The target is a PadR family transcriptional regulator from Micrococcales.

Target sequence: MTIDWVSELTRAALPRAILTVLSTQQQHGYAMLELLKRHGFERIKGGTLYPLLRRLEEQGLVGHSWEHDASGPGRKVFSLTLLGHEELERSTLAWNHMTDTLASLRTGHQDIS

Starting nanobody (VHH), numbered sequentially along the chain: QVQLVETGGGLVQAGGSLRLSCAASGNISGIVRMGWYRQAPGKQRELVAAILLSGFTNYADSVQGRFTISRDNAKNAVYLQMNSLTPEDTAVYFCNALSFSEEDFDEKYDYWGQGTQVTVSS

In silico complex, binder last:
Amino acid sequence: MTIDWVSELTRAALPRAILTVLSTQQQHGYAMLELLKRHGFERIKGGTLYPLLRRLEEQGLVGHSWEHDASGPGRKVFSLTLLGHEELERSTLAWNHMTDTLASLRTGHQDIS
Amino acid sequence: QVQLVETGGGLVQAGGSLRLSCAASGNISGIVRMGWYRQAPGKQRELVAAILLSGFTNYADSVQGRFTISRDNAKNAVYLQMNSLTPEDTAVYFCNALSFSEEDFDEKYDYWGQGTQVTVSS
Repeated sequence: MTIDWVSELTRAALPRAILTVLSTQQQHGYAMLELLKRHGFERIKGGTLYPLLRRLEEQGLVGHSWEHDASGPGRKVFSLTLLGHEELERSTLAWNHMTDTLASLRTGHQDIS
Repeated sequence: QVQLVETGGGLVQAGGSLRLSCAASGNISGIVRMGWYRQAPGKQRELVAAILLSGFTNYADSVQGRFTISRDNAKNAVYLQMNSLTPEDTAVYFCNALSFSEEDFDEKYDYWGQGTQVTVSS
């Protein structure tokens, strides 16, 4: 029996990945989906992404606006709220702490500094 | 257990400038955001400006373009440069820090300074 590490890590990382993408630039959903796939979230689909975006919006972490472009009607564009930026900082601290903890278990140098 | 110490308030004529400073001490390793709120007589406390560890800044619409928040990580300090002041900016200004617990990151703590008065005369 083999642990599907990609699936397990993706489940844990995806909310933070969305917040990270939006921290640098607002994005419409299709562009976000393609960007995440290109950066290693190859299995992600709209059926996973959009419900998560809605949940993040309901929590006040993500907002949206409507953008008109030259080629069509307005598109929903997602952005990160102040609360979303704060949550990204919190999740980054937690992620780095877990990484450090795992590294410490391998070396036995957890008490050196 | 973060202590915040504010300086820089005072009386200034309209059109003038002031610079507020806030230094953080104590257990500062969990601070993710510092900023300034203000409260005018008869009004609710409102956010003026915030700056996160990442460098992201957020401003109230009423101060956009006139106020600038910055931080000095070496001193664990934040600054609010206030230019083009008007009497409507008169308020007590409070430094604020948002921290998360280091062990579980689930607990959120807000820390506040005692406030510094800013008065803008006509």

All structures and binding effects described here are computed, and none has been measured.

The first candidate is F105I, in CDR3 of the starting design, which serves as the parent. The binder's Phe105 lies against target Arg90, Leu93, Ala94 and His97, and its backbone hydrogen-bonds to Arg90. The binder with F105I should bind about as avidly as the parent, which stays in place. Ile105 keeps all of this except the His97 contact, so an aromatic ring seems unnecessary here.

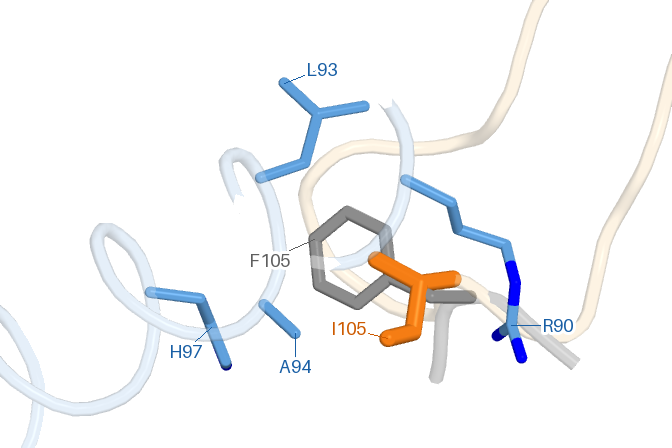
F105I beside target Arg90, Leu93, Ala94 and His97, with the old side chain in gray, the new one in orange and target residues in blue. Throughout, dashed lines are the polar contacts of just the one model drawn; only those that persist from model to model count as bonds in the text.

In V32P+L52F+L53S, the binder's Val32 (CDR1) starts out against target Glu89, while in CDR2 Leu52 covers His85, Glu86 and Glu89, and Leu53 grazes Glu89. Next to the parent, this variant is predicted to bind about equally well, and it is not kept. Pro32 still meets Glu89, Phe52 also reaches target Leu82, and Ser53 hydrogen-bonds to Glu89. However, the binder's Arg33 stops packing against Glu86 and its Ser54 loses a backbone hydrogen bond to Glu89, so gains and losses may cancel.

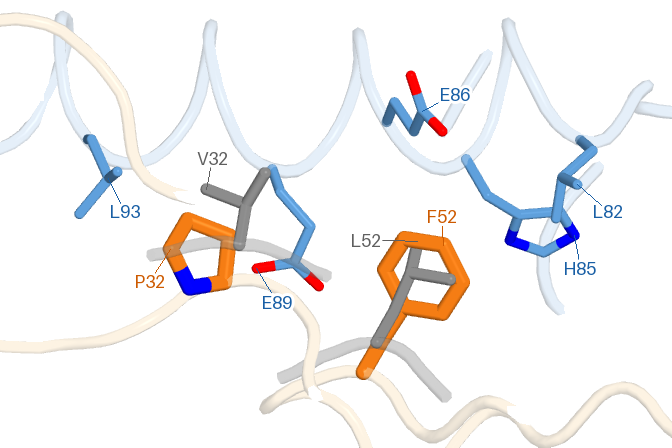
L52F and V32P with target Leu82, His85, Glu86, Glu89 and Leu93.

F56A+S99A+F105L changes the binder's Phe56, which rests in CDR2 on target Leu82 and His85, along with Ser99, which has no stable contact, and Phe105. Predicted affinity worsens sharply, and the parent stands. The binder can no longer be placed on the target with confidence. Shrinking two interface rings at once may remove too much nonpolar surface, but the individual edits cannot be separated.

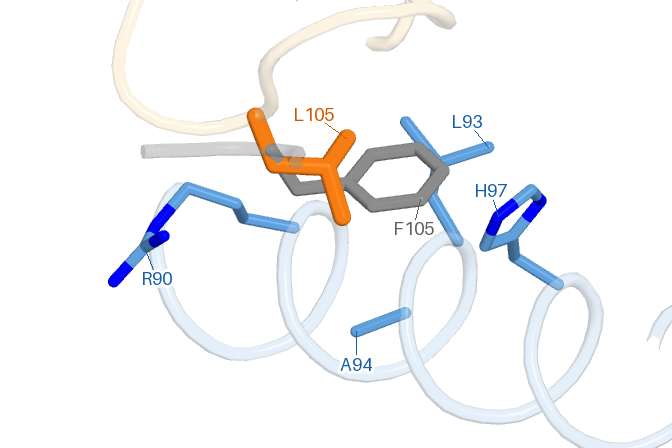
F105L with target Arg90, Leu93, Ala94 and His97.

N58F replaces a polar CDR2 residue that touches target Leu82. This change increases the binder's predicted affinity, and the candidate becomes the parent. Phe58 meets the same leucine, and a nonpolar ring probably covers that hydrophobic side chain better than an amide does.

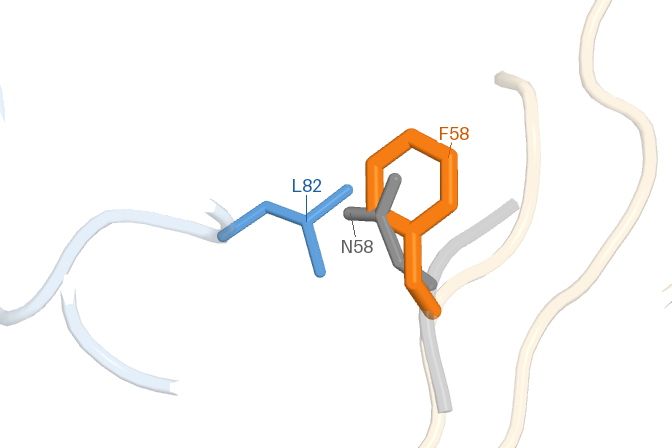
N58F next to target Leu82.

S29Y enlarges a CDR1 serine that has no lasting contact with the target. The binder with S29Y should bind about as avidly as the parent, so the edit is left out. Even the much larger tyrosine finds no steady partner.

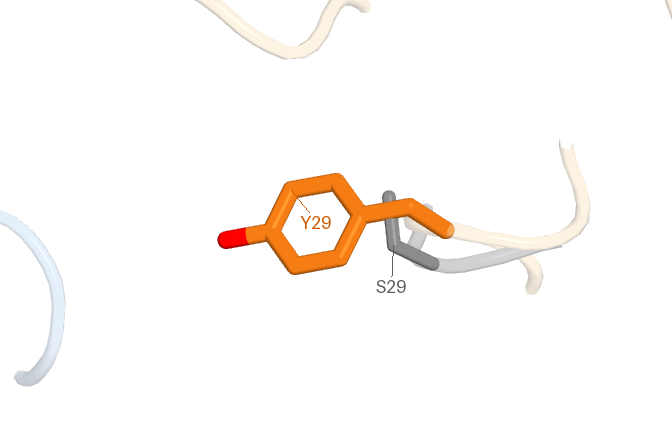
S29Y, with no target residue near enough to draw.

L53R puts a positive charge in CDR2, where the binder's Leu53 only brushes target Glu89. Next to the parent, the variant is predicted to bind better, and it takes over, carrying N58F+L53R. Arg53 also only brushes Glu89, so the contacts do not explain the gain. Longer-range attraction to the target's acidic Glu86 and Glu89 is one possibility.

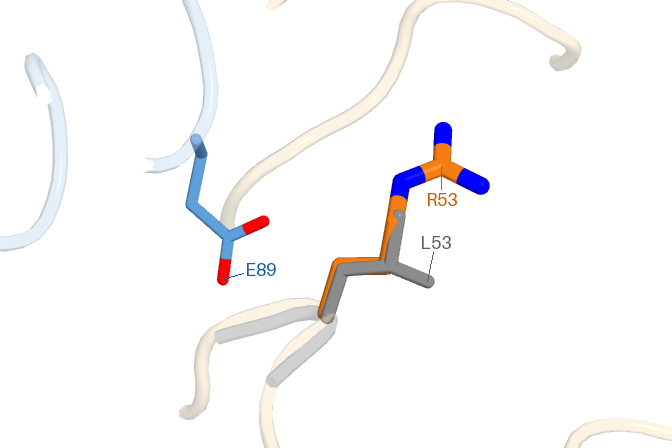
L53R near target Glu89.

I28L swaps one branched side chain for another at a CDR1 position with no stable target contact. Predicted affinity is maintained, and the parent is unchanged. Leu28 likewise stays out of the interface.

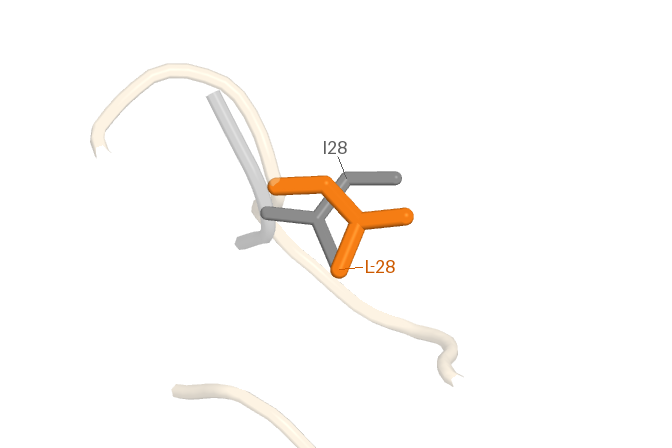
I28L, with no target residue in drawing range.

F56A+F100Y+F105L alters three binder rings. In this parent Phe56 lies on target His85, Phe100 (CDR3) on Arg90, and Phe105 along the helix from Arg90 to His97. Together the edits decrease predicted affinity and are dropped. Ala56 still touches His85 and Tyr100 still touches Arg90. Leu105 keeps the backbone hydrogen bond and the contacts with Leu93 and Ala94, but no longer packs against Arg90 or His97. The binder's Arg53 moves onto target Glu89, and its Phe58 picks up Thr81 and His85, which apparently does not make up for the smaller side chains at 56 and 105.

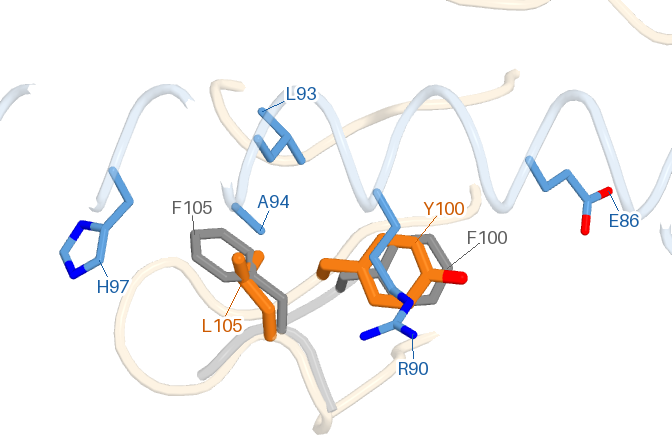
F105L and F100Y with target Glu86, Arg90, Leu93, Ala94 and His97.

F100Y alone adds a hydroxyl to the binder ring that rests on target Arg90. The binder with this edit should bind about as avidly as the parent, which is retained. Tyr100 sits on Arg90 too, as suits an aromatic face beside an arginine. This suggests that the previous candidate's loss comes from its other edits.

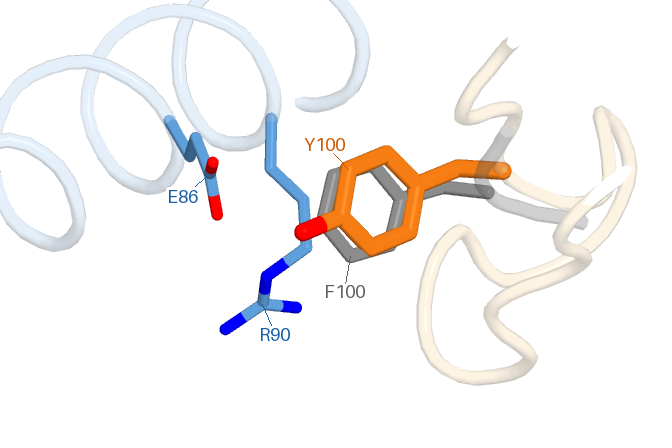
F100Y beside target Glu86 and Arg90.

F56H exchanges the binder's phenyl ring on target His85 for a smaller, more polar one. Next to the parent, this variant is predicted to bind worse and is set aside. His56 keeps the His85 contact and even adds a hydrogen bond to the backbone of target Ser23. A broad nonpolar surface seems to be worth more here than that bond.

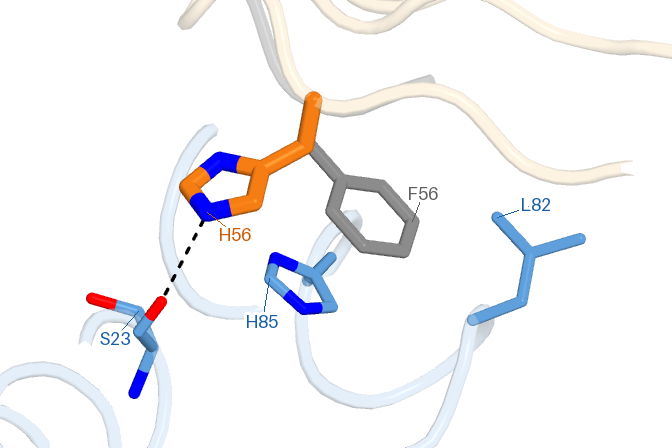
F56H with target Ser23, Leu82 and His85.

V32D places an acid where the binder's Val32 sits against target Glu89. Predicted affinity falls steeply, and the edit is discarded. Asp32 hardly reaches Glu89, and the binder's Leu98 loses its contact with target Glu86. Repulsion between carboxylates is the likely cause, perhaps along with the cost of taking a charged group out of water.

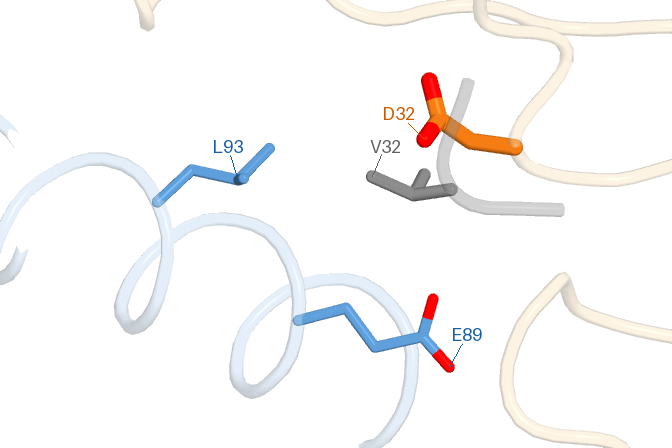
V32D near target Glu89 and Leu93.

V32W+F58V+F105Y edits all three binder loops, at Val32 on target Glu89, Phe58 on Leu82, and Phe105 on the stretch from Arg90 to His97. The combination greatly decreases predicted affinity, so the parent holds. No reliable binding pose emerges. Tryptophan may crowd a space that valine or proline fits, and Val58 may cover Leu82 poorly, but no single edit can be blamed.

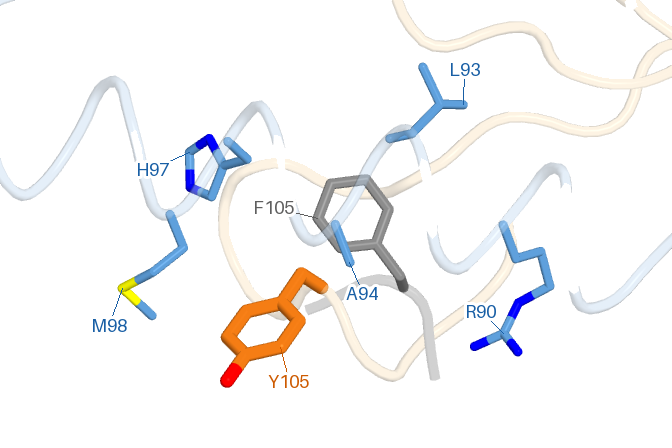
F105Y with target Arg90, Leu93, Ala94, His97 and Met98.

L98G removes the CDR3 side chain that leans on target Glu86. The binder with L98G should bind less avidly than the parent and is not kept. Gly98 has no steady contact. Leucine probably supplies useful packing against the glutamate's carbon chain, and glycine may also loosen the loop.

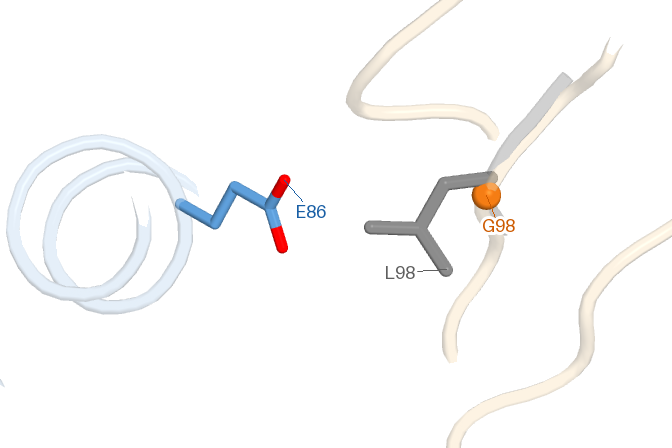
L98G next to target Glu86.

F56G strips away the binder's ring on target His85 entirely. Next to the parent, the variant is predicted to bind worse, and it is dropped. Gly56 makes no lasting contact, and although the binder's Phe58 now reaches His85, its Leu52 loses target Glu86. Together with the histidine result, this points to a need for a large hydrophobic side chain at 56.

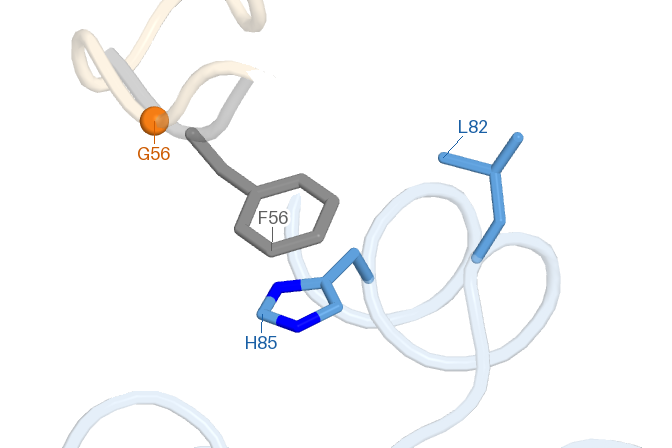
F56G with target Leu82 and His85.

L52V+E102R+F105I changes the binder's Leu52, which covers target His85, Glu86 and Glu89, its Glu102 in CDR3, which has no stable partner, and its Phe105, which spans Arg90 to His97. Predicted affinity improves, and all three edits join N58F+L53R in the new parent. Arg102 lies against target His97 and forms a salt bridge with Asp100. Val52 keeps His85 and Glu89, and Ile105 keeps Arg90, Ala94 and the backbone hydrogen bond. Elsewhere in the binder, Ala50 gains target Leu82 and Arg53 settles onto Glu89, while Ser54 loses its hydrogen bonds to Glu89. The charge reversal facing Asp100 is a plausible source of the gain, especially as F105I alone makes no predicted difference in the starting design, but no candidate isolates it.

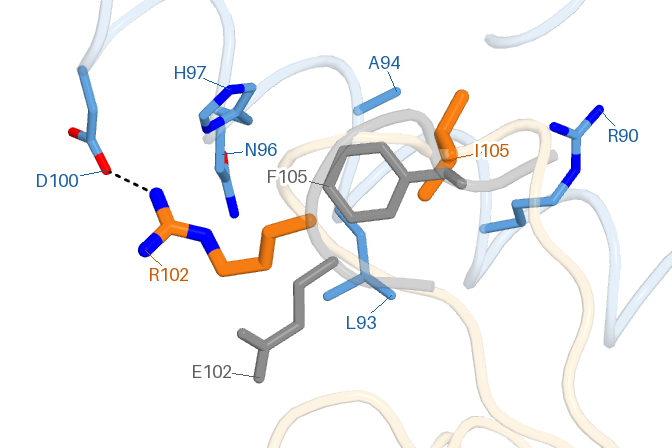
F105I and E102R with target Arg90, Leu93, Ala94, Asn96, His97 and Asp100.

F100Y returns on this parent, where the binder's Phe100 still rests on target Arg90. The change leaves predicted affinity about the same and is not adopted. Tyr100 makes the same contact, again suggesting that either ring serves.

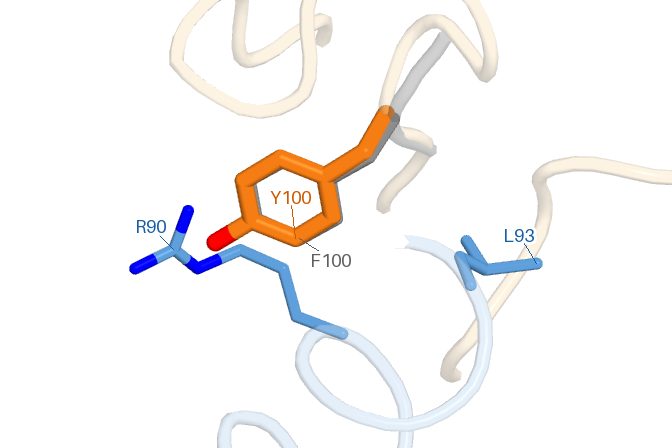
F100Y beside target Arg90 and Leu93.

A50W+F100Y+R102H replaces the binder's Ala50 on target Leu82, Phe100 on Arg90, and Arg102, which touches His97 and pairs with Asp100. The binder with these edits should bind far less avidly than the parent, which remains. Trp50 still meets Leu82, and Tyr100 stays on Arg90 while adding a hydrogen bond to Glu86, but His102 keeps only His97 and loses the salt bridge. Other binder residues shift: Arg33, Val52 and Arg53 lose packing against target Glu86, His85 and Glu89 respectively, while Val32 reaches Leu93 and Ser54 regains its hydrogen bonds to Glu89. Since F100Y alone is tolerated, the likely causes are the bulk at 50, the lost charge at 102, or both.

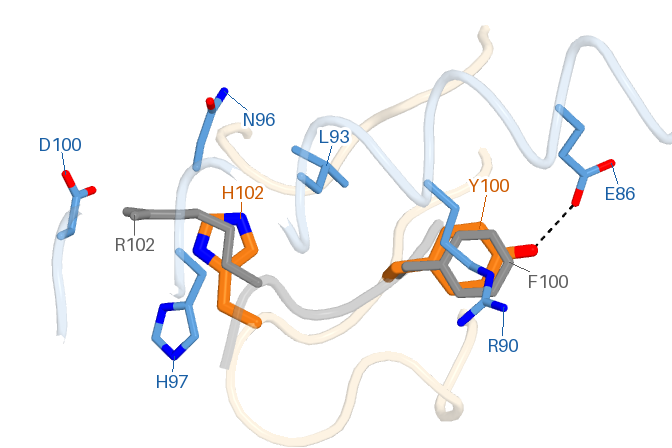
R102H and F100Y with target Glu86, Arg90, Leu93, Asn96, His97 and Asp100.

I31V shortens a CDR1 side chain that has no steady contact with the target. Next to the parent, the variant is predicted to bind about equally well, and it is not carried forward. Val31 also finds no partner.

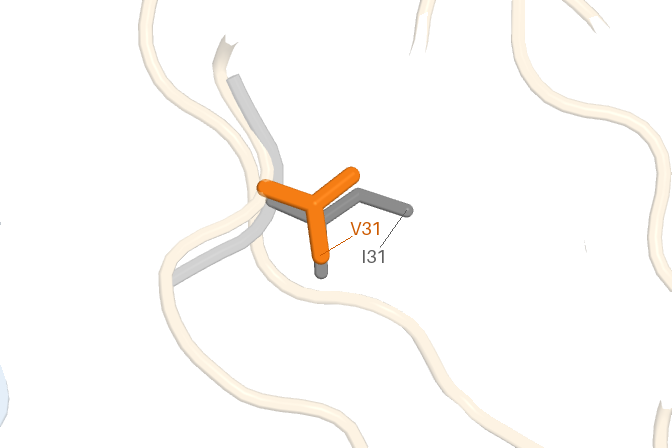
I31V, with no target residue close enough to show.

Y109F removes the hydroxyl from a CDR3 tyrosine with no lasting target contact. Predicted affinity is maintained, and the parent stays. Phe109 remains outside the interface as well.

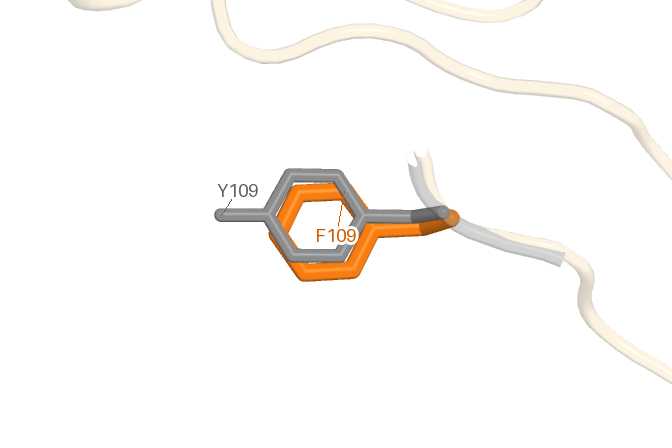
Y109F, with no target residue within drawing distance.

The best design overall carries L52V+L53R+N58F+E102R+F105I. It is predicted to bind far better than the starting nanobody, and its modelled interface is moderately confident.

Final sequence: QVQLVETGGGLVQAGGSLRLSCAASGNISGIVRMGWYRQAPGKQRELVAAIVRSGFTFYADSVQGRFTISRDNAKNAVYLQMNSLTPEDTAVYFCNALSFSREDIDEKYDYWGQGTQVTVSS

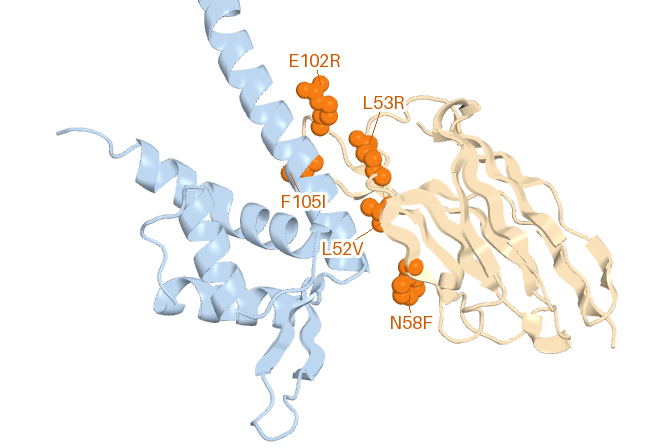
The whole final complex, with the target in pale blue, the binder in pale orange and the side chains that differ from the start as orange spheres.

The predictions favor a binder that follows the target's helical surface from Leu82 to Asp100, matching nonpolar patches with nonpolar side chains and acids with arginines. At target Leu82 and His85, they favor phenylalanines at binder positions 56 and 58. Around target Glu86 and Glu89, they favor compact nonpolar packing from the binder's Val32 and Leu98, with Arg53 close by. The binder's Arg33, never edited, forms a salt bridge with Glu86, and position 52 appears to accept hydrophobic side chains of several sizes.

Target Arg90 is held by an aromatic ring at binder position 100, either phenylalanine or tyrosine, by the backbone and side chain of 105, where isoleucine does as well as phenylalanine, and by a salt bridge from the unedited Asp106. Toward target His97 and Asp100, arginine at binder position 102 looks favorable, though the evidence comes only from combined edits.

The predictions argue against an acid at binder position 32, a small or polar residue at 56, and glycine at 98. Tryptophan at 32 or 50 is suspect, but appears only alongside other edits. An added hydrogen bond does not guarantee a predicted gain, and the edits tried at 28, 29, 31 and 109, which make no steady contact, have little computed effect.